Tuning a nanobody against an Actinomycetes DUF6457 domain-containing protein

Target sequence: MTSDDWLARVAADLGVEPLAKTDDLLDLTREIAHSLERRFGPLTLFLLGQAVAAGGDRDVLVARLRAMLPAG

Starting nanobody (VHH): QVQLVESGGGLVQAGGSLRLSCAASGYTSSIYDMGWYRQAPGKERELVAGIIIGSGNTYYADSVKGRFTISRDNAKNTVYLQMNSLKPEDTAVYYCAAARSPRGKFDYWGQGTQVTVSS

Here is the predicted structure of the unmutated complex.
């Protein structure tokens, strides 16, 4: 089972849309880990998922979250 | 009801600069974000830059970071996009857009202004 198979199977089991363009999500978690703490990566993505489920635009929200990170 | 009017598009040489303006009118107190999208022929419309009106915080697509700057004039409900170091790949129709919710869903759109970058 590849990582792509795993995510597709999770989406089907949970009844949600498959993830697309996962690289921007992974880049966000990497930036969070460098700027803050590694544990906040997954937690931020969970909050992002809640906002998207409520009708938010993922691309806009990812860009806004990246802009919130401290410089450095 | 919000109306958005873009201006400032045109033809420019690669490496050049252009400044777009977007004037908002109507029920502008309801706007949470204003921003710019672009659409090249045969491609989907994509986010370029945005600004949260209340805080002034800005955000950018990776493809324009360091080259484009979004700003606003609070007194006139006008948002600007300063585009520097332009590339032929920046050629597109640029749309001003506004969102009425913090979730970044842009539901008001201008008519668009053409930006053409020649090599």
């Amino acid at each position: 089972m590849t990582s792509d198979d795993w995510l597709a199977r999770v989406a089907a089991d949970l009844g949600v849309e498959p993830l697309a363009k996962t690289d921007d999500l992974l880049d966000l978690t990497r930036e969070i880990a460098h700027s803050l703490e590694r544990r906040f990566g997954p937690l931020t993505l969970f909050l992002l998922g809640q906002a998207v489920a409520a009708g938010g635009d993922r691309d806009v929200l990812v860009a806004r979250l990246r802009a919130m990170l401290p410089a450095g | 009801q919000v109306q958005l009017v873009e201006s400032g598009g045109g033809l420019v040489q690669a490496g050049g600069s252009l400044r777009l303006s977007c004037a908002a009118s109507g029920y502008t107190s309801s706007i949470y974000d204003m921003g710019w999208y672009r659409q090249a022929p045969g491609k989907e419309r994509e986010l370029v830059a945005g600004i949260i009106i209340g805080s002034g915080n800005t955000y950018y697509a990776d493809s324009v970071k360091g080259r484009f700057t979004i700003s606003r004039d609070n007194a006139k409900n006008t948002v600007y996009l300063q585009m520097n170091s332009l590339k032929p790949e920046d050629t597109a129709v640029y749309y001003c857009a506004a969102a009425r919710s913090p979730r970044g869903k842009f539901d008001y759109w201008g008519q668009g202004t053409q930006v053409t970058v020649s090599s």

The site is a mostly helical stretch of the target from Ala51 to Met68, with a loop at Gly55, Gly56 and Asp57. It mixes small and hydrophobic side chains with charged ones, including Arg64 and Arg66. Numbering runs sequentially along each chain, with no antibody scheme. Every structure here, and every gain, loss or tie, is a computational estimate rather than a measurement.

1. K105R changes a CDR3 lysine that only grazes target Gly55. All told, the variant is predicted to bind no differently from the starting design. Arginine sits more fully against Gly55, but it keeps the same charge and finds no salt bridge, which may be why little changes.

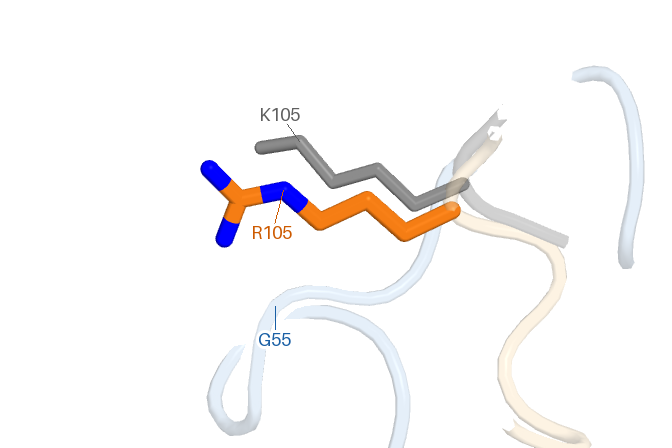
K105R beside target Gly55, with the old side chain gray, the new one orange and target residues blue, as in the other close-ups. Only one of the repeated predictions is pictured each time, with dashes for its possible hydrogen bonds; the discussion ignores those that don't recur across predictions.

2. Y59G removes a CDR2 tyrosine that lies against target Val60, Ala63 and Arg64. Given this swap, the binder is expected to bind far worse. No reliable pose emerges; presumably glycine leaves bare the helix surface that the ring covered.

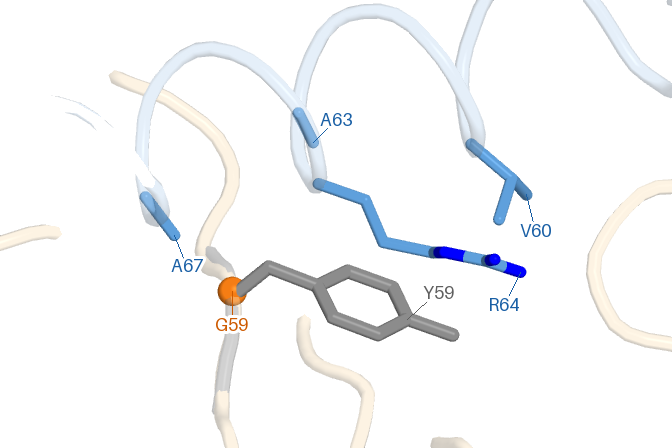
Y59G laid onto the earlier pose, with target Val60, Ala63, Arg64 and Ala67.

3. Y59F takes only the hydroxyl off that tyrosine. It is predicted to be detrimental to binding, though less so than glycine. The pose is again uncertain. Both ring and hydroxyl seem to matter, although the modelled contacts show no hydrogen bond to explain the hydroxyl's role.

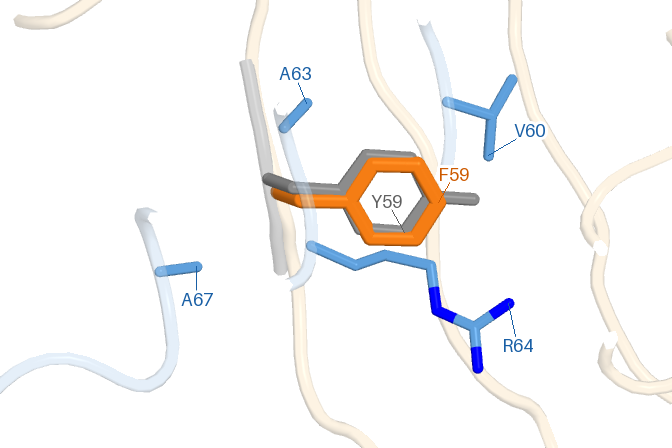
Y59F with target Val60, Ala63, Arg64 and Ala67.

4. P102Y replaces a CDR3 proline that makes a backbone hydrogen bond to target Arg64. Overall, predicted binding is weaker. The variant cannot be placed with confidence, but proline restricts the backbone, so losing it may loosen the loop.

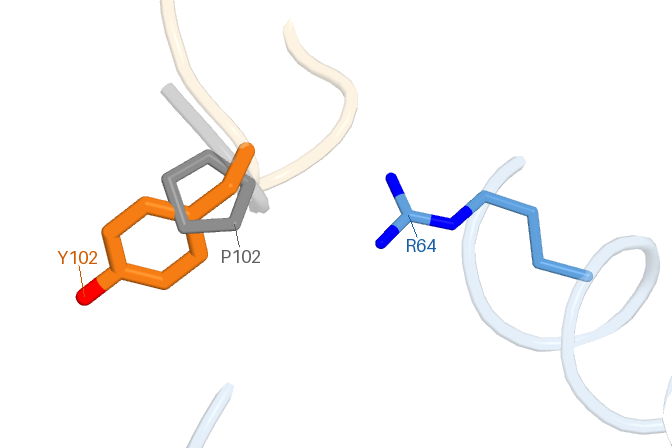
P102Y next to target Arg64.

5. D33E lengthens a CDR1 aspartate that forms a salt bridge with target Arg64. With it, the binder is predicted to bind better, and this becomes the current lead. Glu33 keeps the bridge and also rests against the arginine, probably thanks to its extra methylene.

Other contacts shift too. Binder Tyr37 now hydrogen-bonds to target Asp57, and binder Lys105 settles against target Gly55. Binder Gly104 takes over the backbone hydrogen bond to Asp57 from binder Arg103, which also eases off target Gly56.

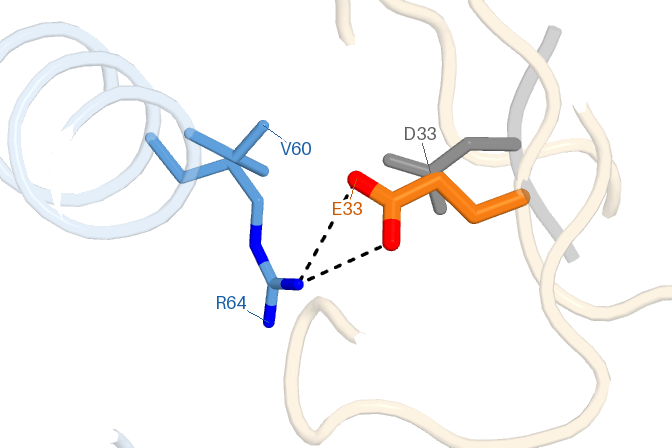
D33E with target Val60 and Arg64.

6. Y59Q puts glutamine in place of the binder tyrosine covering target Val60, Ala63 and Arg64. Relative to the current lead, it is expected to be very harmful to binding. There is no dependable pose, and a flexible polar chain is probably a poor substitute for a broad ring.

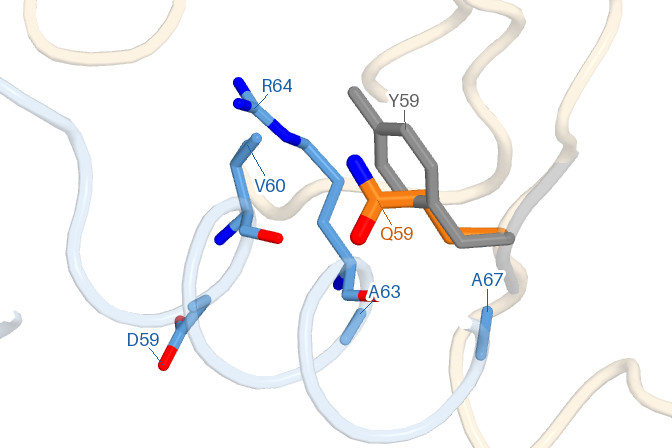
Y59Q laid onto the earlier pose, with target Asp59, Val60, Ala63, Arg64 and Ala67.

7. E33Y exchanges the binder glutamate paired with target Arg64 for an aromatic residue. On balance, the variant is expected to bind much more weakly. Its placement is unresolved. Tyrosine can stack on arginine, but it cannot supply the negative charge this spot appears to need.

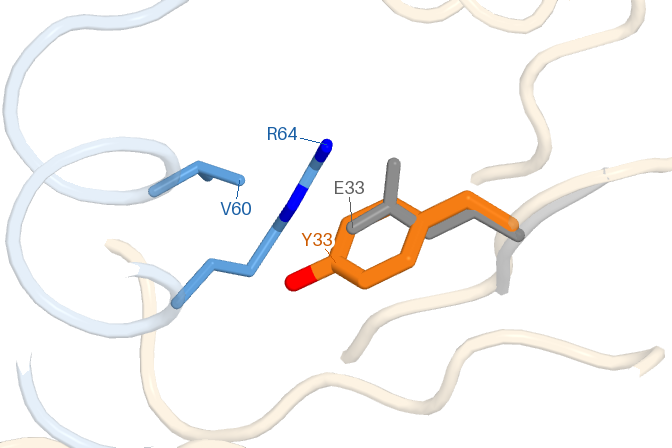
E33Y laid onto the earlier pose, with target Val60 and Arg64.

8. T58S+Y59F+R103Y alters CDR2 and CDR3 together. Binder Thr58 skims target Ala67, Tyr59 covers its helix patch, and Arg103 loosely brushes target Ala51, Ala54, Gly56, Asp57, Leu61 and Arg64. Given all three swaps, the binder is predicted to bind far worse, and no trustworthy pose results. Y59F was unfavorable alone and may contribute, but the other two cannot be judged separately.

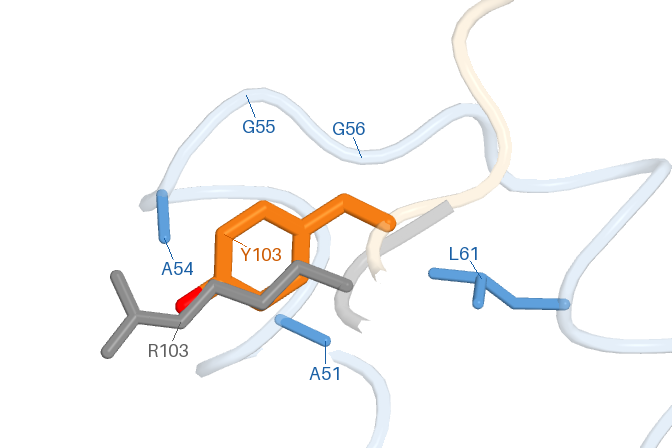
The R103Y swap with target Ala51, Ala54, Gly55, Gly56 and Leu61.

9. P102Y returns, now alongside Glu33, where the binder's proline still has its backbone bond to target Arg64. The swap is predicted to be detrimental compared with the current lead. Tyr102 keeps that hydrogen bond, so the contacts don't explain the drop; lost loop rigidity remains plausible.

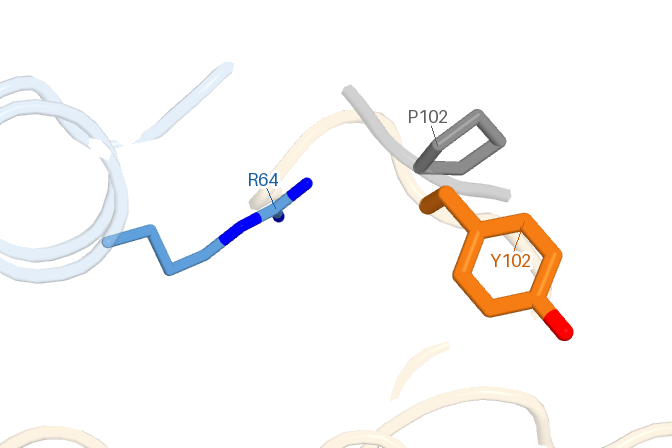
P102Y in the Glu33 design, beside target Arg64.

10. E33A trims the binder glutamate that leans on target Arg64 and pairs with its charge. All told, computed binding is much weaker, with no settled pose. Small and large neutral residues both fare badly here, which points to the salt bridge as the important feature.

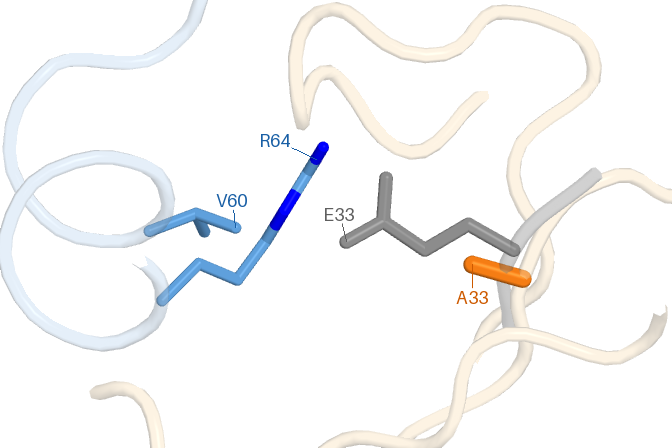
E33A with target Val60 and Arg64.

11. R103I replaces the CDR3 arginine that hovers around the target's loop and neighboring helices. If the binder is given isoleucine, it is expected to bind better, making this the new current lead. Ile103 nestles against target Ala51, Ala54, Gly55 and Gly56. A compact hydrophobic group probably suits these small residues better than a long charged one, and it also removes a positive charge near target Arg64.

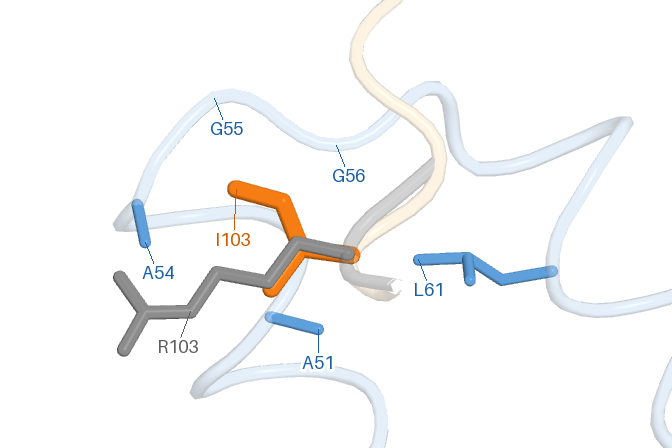
R103I with target Ala51, Ala54, Gly55, Gly56 and Leu61.

12. Y59Q is tried with Ile103 in place, where binder Tyr59 still spans target Val60, Ala63 and Arg64. It is a large setback for predicted binding. The pose is once more unreliable, suggesting that the improved CDR3 cannot make up for the missing ring.

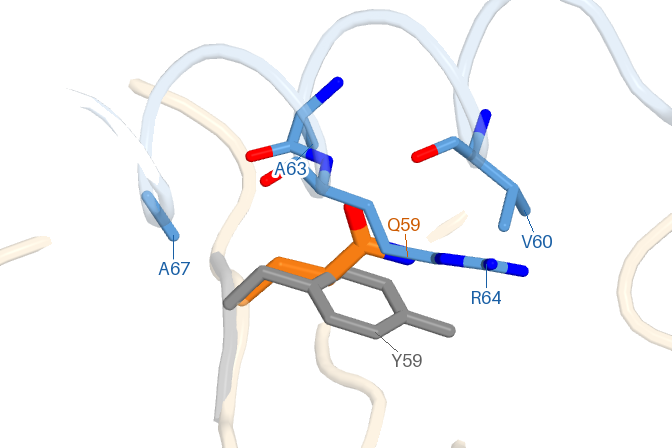
Y59Q laid onto the earlier pose, with target Val60, Ala63, Arg64 and Ala67.

13. S29F enlarges a CDR1 serine that has no consistent contact with the target. Overall, the variant is predicted to bind about the same, so Ser29 stays. Phenylalanine makes no lasting contact either, so its added surface presumably goes unused.

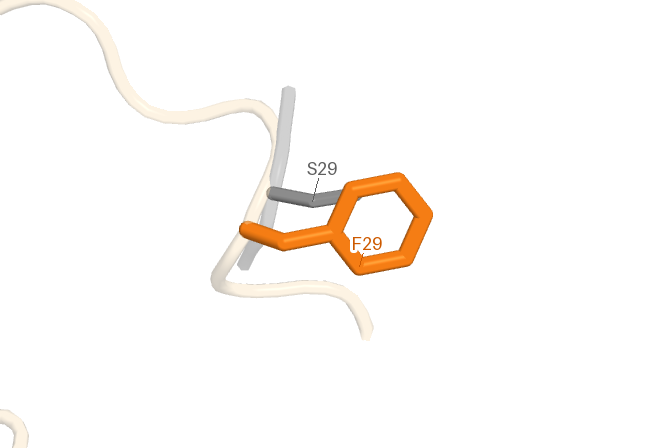
S29F, with no target residue near enough to draw.

14. I52V+G54S+N57L reworks CDR2, where binder Ile52 lies against target Arg64 while Gly54 and Asn57 have no stable contact. With this set, the binder is predicted to bind better, and all three swaps enter the current lead.

Val52 still meets target Arg64, Ser54 stays uninvolved, and Leu57 reaches target Ala67. Meanwhile binder Glu33 loses its close fit against Arg64 but keeps the salt bridge, and Ile103 slips off target Ala51. The new hydrophobic contact is a plausible explanation, though no variant isolates it.

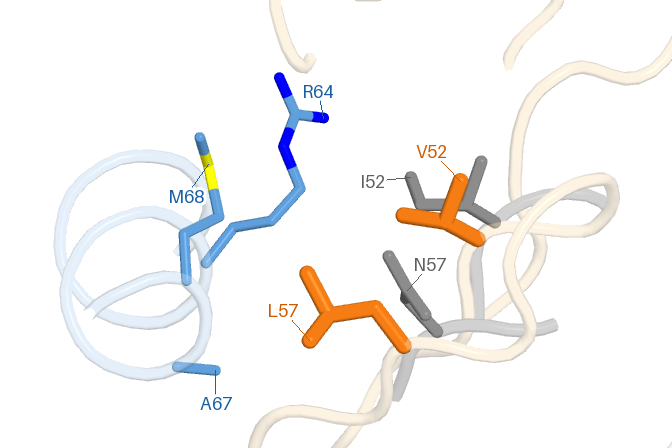
I52V and N57L with target Arg64, Ala67 and Met68.

15. Y32E+K105H+F106Y changes CDR1 and CDR3. Binder Tyr32 grazes target Arg64, Lys105 rests on target Gly55, and Phe106 on target Val60. Relative to the current lead, the combination is expected to be strongly detrimental to binding.

Glu32 makes no sustained contact, His105 hydrogen-bonds to the Gly55 backbone, and Tyr106 hardly reaches Val60. Binder Leu47 leaves target Asp59, while Glu33 and Ile103 regain contact with target Arg64 and Gly56, respectively. Poorer coverage of Val60 could be the cost, but the blame cannot be assigned to one swap.

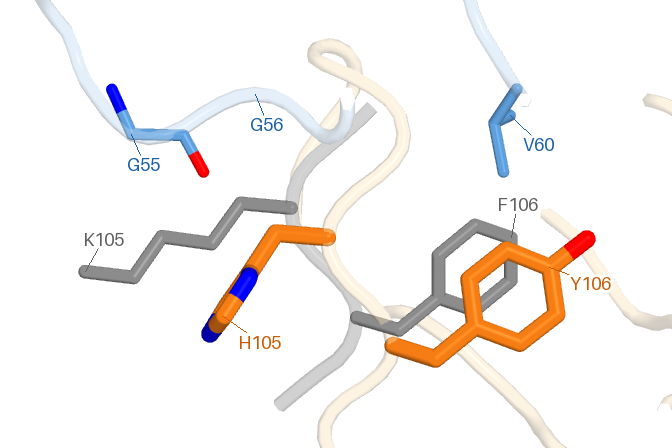
K105H and F106Y with target Gly55, Gly56 and Val60.

16. T58A shortens the CDR2 threonine that skims target Ala67. All told, predicted binding is essentially unchanged, and the swap is not kept. Alanine touches Ala67 just as lightly, suggesting that this side chain contributes little.

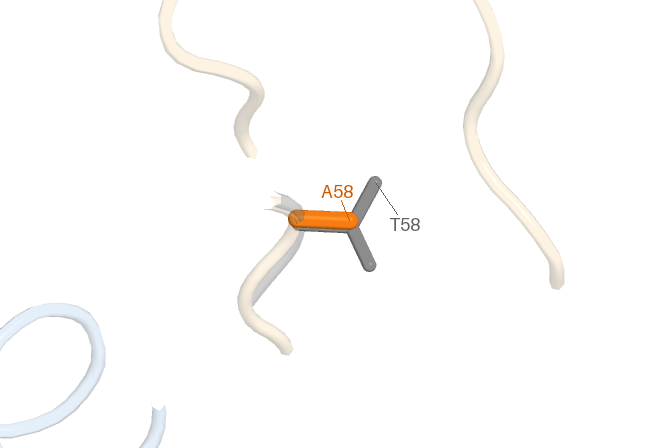
T58A, with no target residue near enough to draw.

The best design is candidate 14, carrying D33E+I52V+G54S+N57L+R103I. It is predicted to bind far better than the start, with moderate confidence in the modelled interface.

Final sequence: QVQLVESGGGLVQAGGSLRLSCAASGYTSSIYEMGWYRQAPGKERELVAGIVISSGLTYYADSVKGRFTISRDNAKNTVYLQMNSLKPEDTAVYYCAAARSPIGKFDYWGQGTQVTVSS

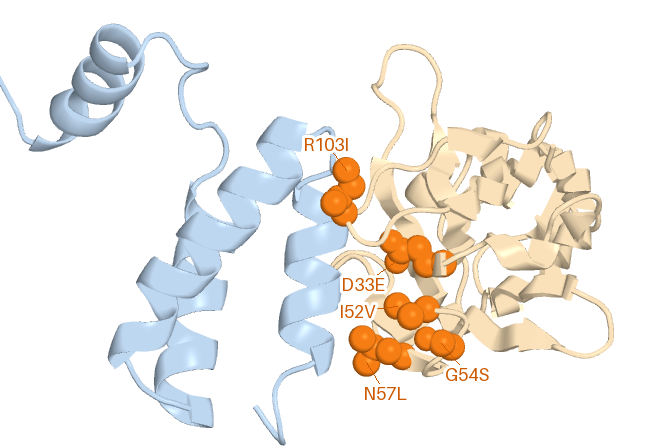
The final complex, with the target pale blue, the binder pale orange and side chains that differ from the start as orange spheres.

The predictions favor a binder built around target Arg64 and the helix surface beside it. That means an acid at binder position 33, preferably glutamate, tyrosine at 59 across target Val60, Ala63 and Arg64, and proline at 102. Compact hydrophobic side chains suit the target's alanines: binder Ile103 at Ala54 and, less certainly, Leu57 at Ala67.

In the final model, binder Leu47 and Phe106 also cover target Val60, Val52 meets Arg64, and Tyr37 and Gly104 hydrogen-bond to Asp57. Binder Asp62 pairs with target Arg66, although binder Lys65 leaves a like charge nearby, and neither position was varied.

Avoid neutralizing binder position 33, replacing Tyr59 even with phenylalanine, or putting tyrosine at 102. The single swaps at binder positions 29, 58 and 105 bring no predicted gain.